Substitutions in a minibinder directed at a phosphotransferase IIB component

The target was the lichenan-specific phosphotransferase enzyme IIB component. Its site comprised helix and loop residues that combined nonpolar surface with a glutamine and an arginine.

Target sequence: MKRIVLACAAGMSTSMVVTRMEKEAAARGLAFQIYAIPEQNLREELQNYGNEVVVVLLGPQVRFKLEENRKLTDSYQLPIAVIDTVAYGTLNGAKVLDQALALIH

Starting minibinder, 71 residues: MPNSYVLKEGDVEAFVFYDEEKNKILIDVFQDKPPLLLHMEIILDKKDEEMIKKAIELAKEIVKIIREKLQ

Backbone model:
Amino acid sequence: MKRIVLACAAGMSTSMVVTRMEKEAAARGLAFQIYAIPEQNLREELQNYGNEVVVVLLGPQVRFKLEENRKLTDSYQLPIAVIDTVAYGTLNGAKVLDQALALIH
Amino acid sequence: MPNSYVLKEGDVEAFVFYDEEKNKILIDVFQDKPPLLLHMEIILDKKDEEMIKKAIELAKEIVKIIREKLQ
């Protein structure tokens, strides 16, 4: 199953976004494993599951880590983007899901 | 239905969320440059609309302080 990984610092609030994304994906009949990890765990996550990951989304709270994590995701040929701040802050799972899907090749 | 608020003043941003499952208010205040993230939780026994309003005001004050001291 293809994986959408959210790499964030504030795990509790990001889980609220994931829940909204999962509900939206189910309503659209899309089969993704959507989940959040601490940003610092991304290297290990890609070592273990990088061939199943299709996109990485970075929480806006850790936007300053984007270029560091881009170097990592580039080595796996994976897209990375920072979650739209308004979509994250309003828990707009549909918009965050749209952002993820637009990045997938 | 959880409520959420987004604040931005210059380069400083904040979220205020209410987690209905755990009855807690989550406050994030952050900026990119210089990097800063402040995360706070207010743990409640039940939903308290007045406390949510106070948490929003708290977030606004923290944003103001950060802008005055770090800019």

In the starting model, binder strands lay across the site, with F15, F17 and F30 together covering target S13, P60, Q61, T85, Y88, G89 and L91. Binder D28 hydrogen-bonded to target Q61, and binder E13 formed a salt bridge with target R63. All structures and effects described here came from computational prediction, and none was measured.

Step 1. As a result of F17V/D19A/K24R/F30R, predicted affinity fell far below that of the starting design, which remained the current lead. Binder F17 had rested against target S13, Y88, G89 and L91, and binder F30 against target P60 and Q61. The variant could not be placed reliably. Losing both rings was a plausible cause, although no substitution was isolated.

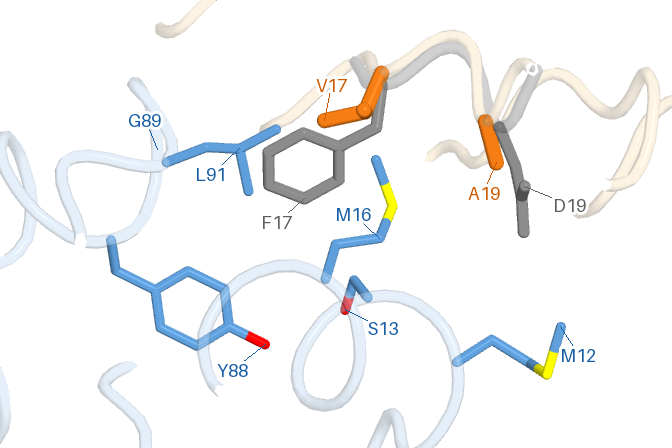
F17V and D19A laid onto the earlier pose near target M16, Y88 and L91, with old side chains gray, new ones orange and target residues blue. Each close-up shows one of several predicted models, with close polar atoms joined by dashes; the text goes by what most predictions agree on, which may be fewer bonds.

Step 2. With P2D/P35G/L37P/H39D introduced, modelled affinity fell, and the binding position became uncertain. Binder P35 had contacted target F64, and binder L37 target Q61. Proline lacks a backbone NH and may have disrupted the fourth strand, but the other substitutions could also have contributed.

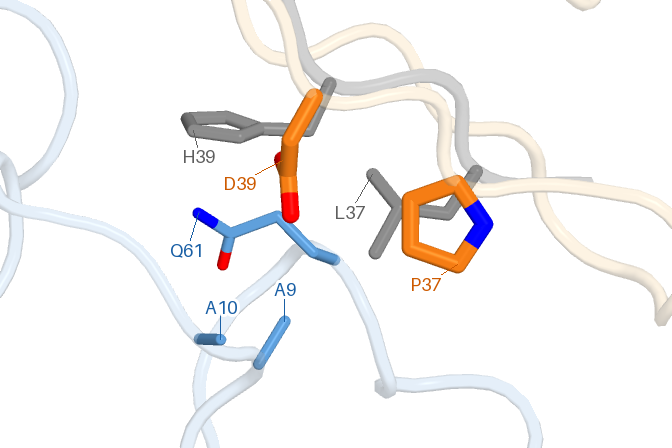
L37P and H39D with target A9, A10 and Q61.

Step 3. The predicted effect of Y5H/E13Y/F15N/L26K on binding was strongly detrimental, and no dependable complex emerged. The binder lost the charge that paired with target R63, the F15 ring that covered target P60, Q61, T85, Y88 and G89, and a leucine beside target M12 and S13. Any of these losses could have mattered.

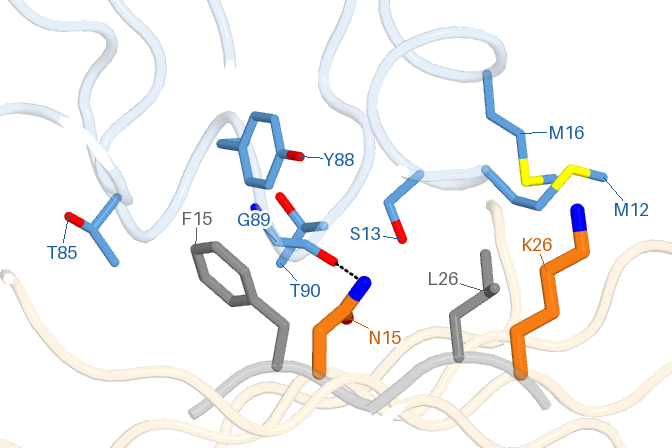
F15N and L26K with target M12, S13, T85, Y88 and G89.

Step 4. Variant F17Y had far lower computed affinity than the current lead and no well-defined placement. The only addition was a hydroxyl on a second-strand ring facing target S13, Y88, G89 and L91. A polar group at the ring tip may have been buried without a partner.

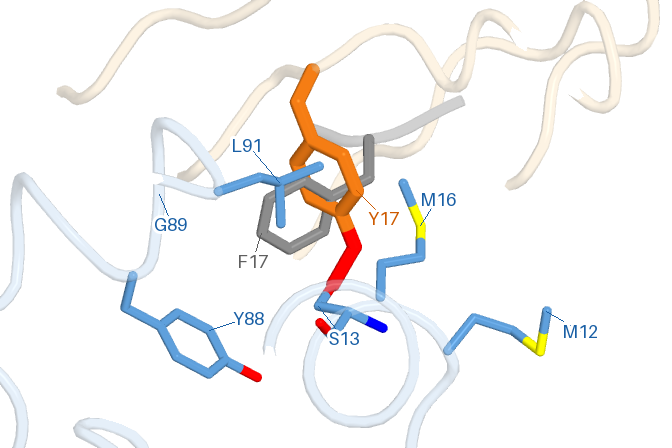
F17Y with target S13, Y88, G89 and L91.

Step 5. As a result of D32E, predicted affinity was neither gained nor lost, and the substitution was not kept. The longer loop residue still lay against target R63 and F64 but lost its hydrogen bond to the F64 backbone. A new contact between binder H39 and target M12 may have compensated.

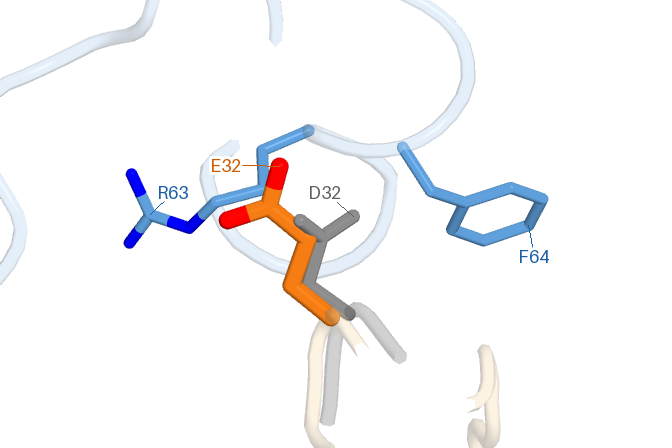
D32E with target R63 and F64.

Step 6. With E13D introduced, modelled affinity rose, and the variant became the current lead. This second-strand residue kept its salt bridge to target R63 and now also sat against target T85. Aspartate, one methylene shorter, presumably held the same charge in a closer fit.

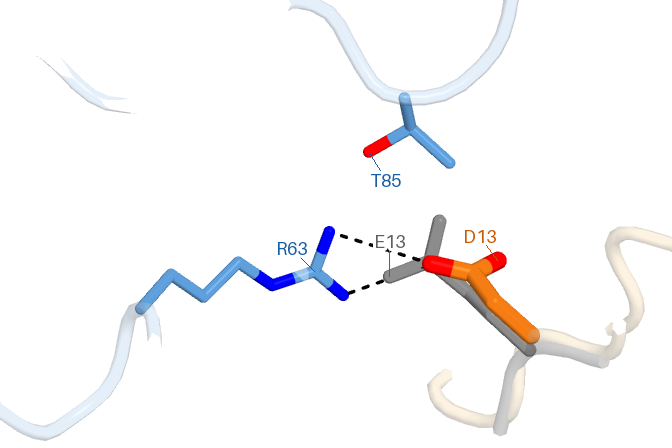
E13D with target R63 and T85.

Step 7. The computed effect of S4T on binding was neutral, so serine stayed. In the first strand, binder S4 had hydrogen-bonded to the backbone of target G89 and touched L91. Threonine gave up that bond but contacted both target T90 and L91, apparently an even exchange.

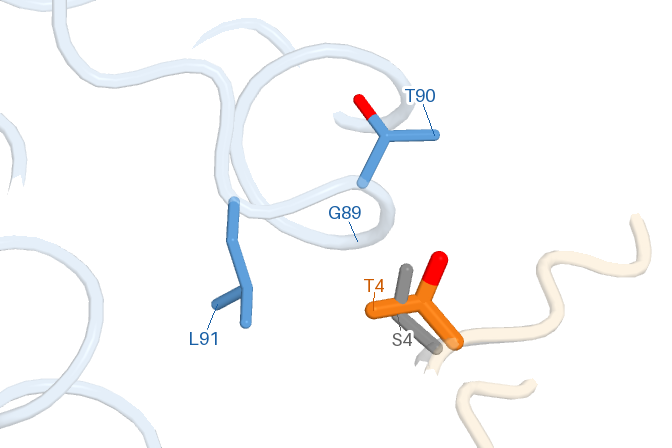
S4T with target G89, T90 and L91.

Step 8. Variant M1Y/D19I/D28A/P35Y had much lower predicted affinity than the current lead, and its position on the target was unresolved. Binder D28 had hydrogen-bonded to target S13 and Q61, which an alanine side chain cannot do. Binder D19 and P35 had contacted target M16 and F64, respectively, so the loss could not be assigned to D28A alone.

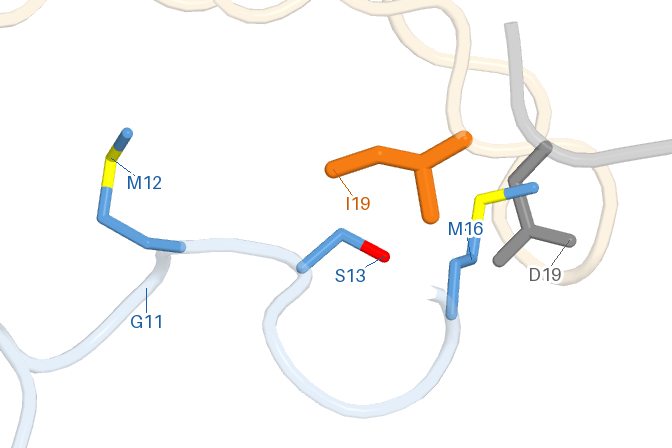
D19I with target G11, M12, S13 and M16.

Step 9. As a result of M1P, predicted affinity was gained, and the proline was carried forward. Neither residue at this binder terminus made steady contact with the target. Elsewhere, binder S4 lost its hydrogen bond to target G89, and binder D19 its packing against target M16. The contacts did not explain the gain.

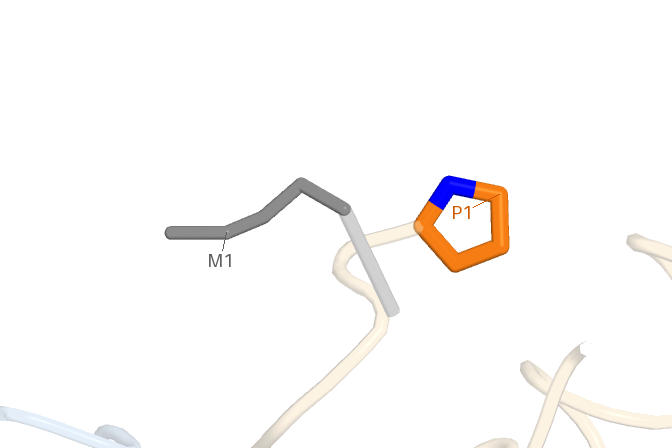
M1P, with the old binder laid onto the new pose and no target residue close enough to draw.

Step 10. With L7I/K8Q/M40L/I66V introduced, computed affinity rose, and all four substitutions entered the current lead. Binder position 8 only grazed target T85 and V86 before and after, and the other three stayed off the interface. Binder S4 gained contact with target T90. Subtle repacking of the binder was possible, but no single substitution could be credited.

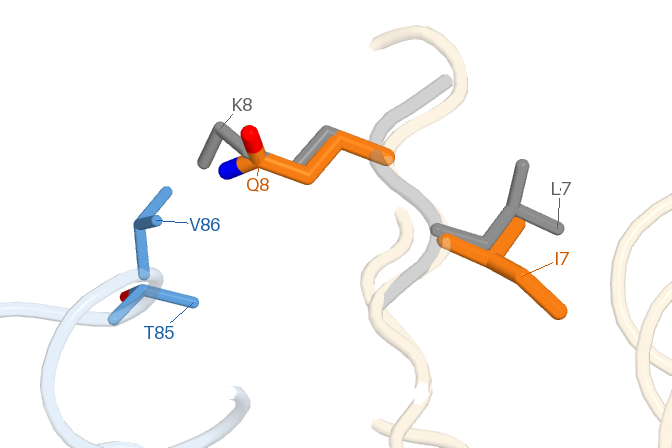
K8Q and L7I with target T85 and V86.

Step 11. The modelled effect of Q8K/L26I/Q31R/L37P on binding was detrimental. Binder I26 preserved the contact with target S13, while binder K8 and R31 made only marginal contacts. Proline at binder position 37 abolished the contact with target Q61. L37P had also featured in the decline at step 2, making it a suspect, though never one tested alone.

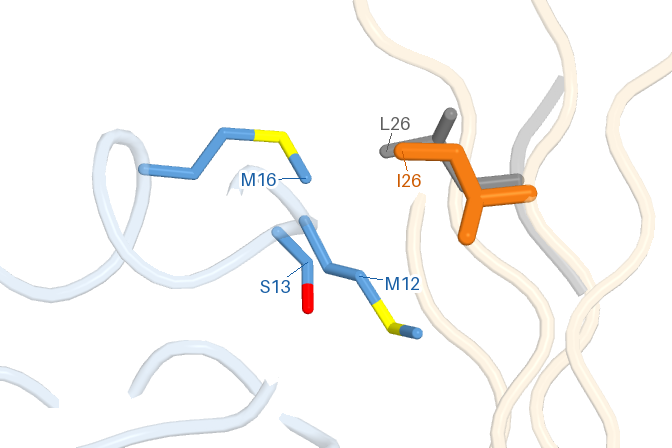
L26I with target M12, S13 and M16.

Step 12. Variant D13E had lower predicted affinity than the current lead. Glutamate retained the salt bridge to target R63 and exchanged packing against target T85 for a hydrogen bond, while binder F30 lost contact with R63. This reversal agreed with step 6 and suggested that fit mattered more here than an added hydrogen bond.

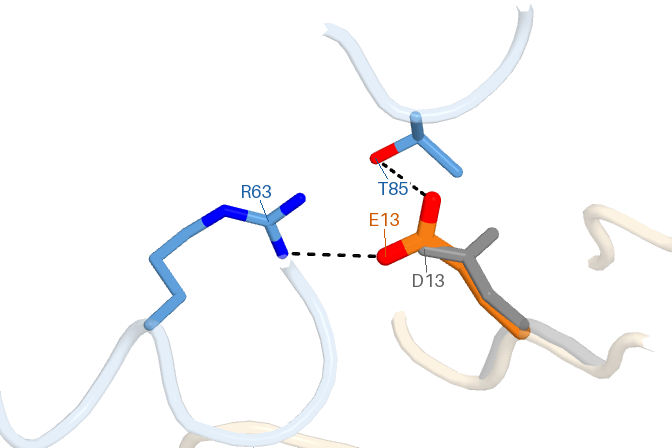
D13E with target R63 and T85.

Step 13. As a result of F17W, expected affinity was essentially unchanged, and phenylalanine was retained. Tryptophan covered the same target residues, S13, M16, Y88, G89 and L91, and added a hydrogen bond to the G89 backbone, while binder D28 lost packing against target Q61. Tolerance of this larger ring suggested that the setback with tyrosine arose from its hydroxyl rather than from bulk alone.

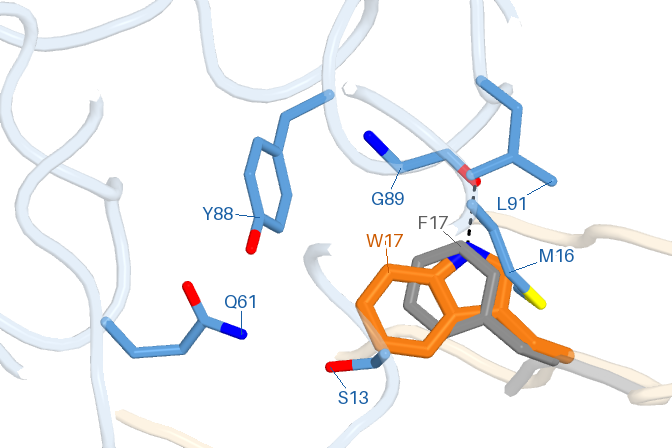
F17W with target S13, M16, Q61, Y88, G89 and L91.

Step 14. With P35L introduced, modelled affinity held steady, leaving the current lead in place. Both proline and leucine in this binder loop leaned on target F64, which seemed to accept either nonpolar partner.

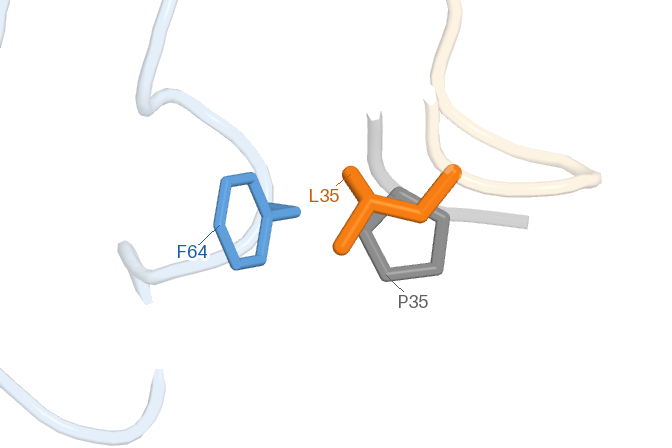
P35L with target F64.

Step 15. The predicted effect of D11N on binding was neutral, and it was not adopted. Binder D11, in a loop, had only brushed target R63, and asparagine made no stable contact. Binder F30 also lost contact with R63. The charge at position 11 appeared dispensable.

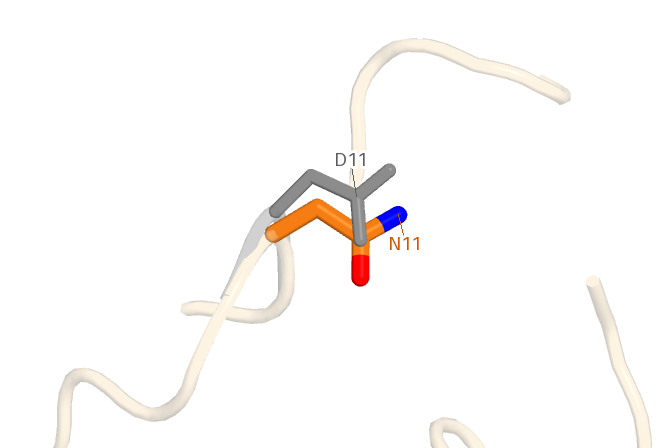
D11N, with no target residue near enough to draw.

Step 16. Variant D19R/D28Y/H39S/E41R had lower computed affinity than the current lead. Binder R19 gained hydrogen bonds to target S15 and the M12 backbone and lay against M16. However, binder Y28 contacted target S13 and Q61 without the former hydrogen bond to Q61, and binder S4 lost contact with target T90. Binder S39 and R41 made no steady contacts. The lost Q61 bond may have outweighed the gains, although D28Y was not isolated.

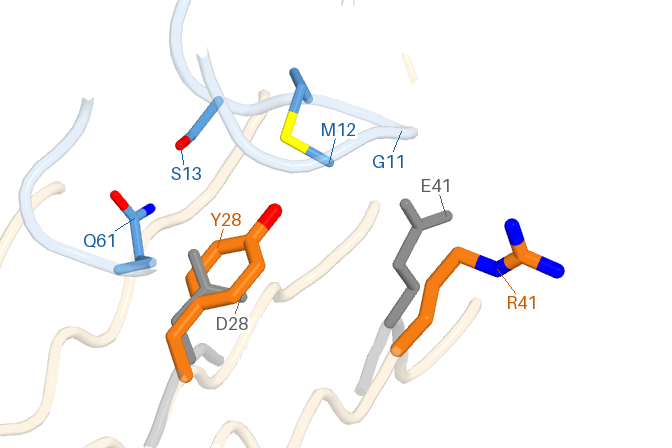
D28Y and E41R with target G11, M12, S13 and Q61.

The best design overall arose at step 10 and carried M1P/L7I/K8Q/E13D/M40L/I66V. Its interface was modelled with confidence, and its predicted binding was far better than that of the start.

Final sequence: PPNSYVIQEGDVDAFVFYDEEKNKILIDVFQDKPPLLLHLEIILDKKDEEMIKKAIELAKEIVKIVREKLQ

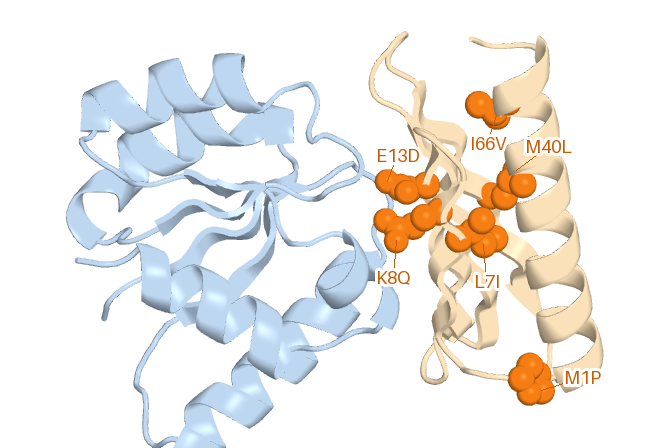
The final complex, with the target pale blue, the binder pale orange and side chains that differ from the start shown as orange spheres.

The predictions favored an aromatic strand face, with binder F15 and F17 over target Y88 and G89 and binder F30 over target P60 and Q61. Binder position 17 accepted phenylalanine or tryptophan but not tyrosine. Position 13 favored aspartate over glutamate as the partner for target R63. Support for binder F15 and F30, and for a hydrogen-bonding D28 and nonpolar L37 against target Q61, came only from contacts and combined substitutions.

The binder's edges were more permissive, accepting serine or threonine at position 4, either acid at 32, and proline or leucine at 35, and some gains came from residues with little or no target contact. Overall, the predictions favored keeping the short acids at 13 and 28, and avoiding small or polar replacements for the central rings and proline in the fourth strand.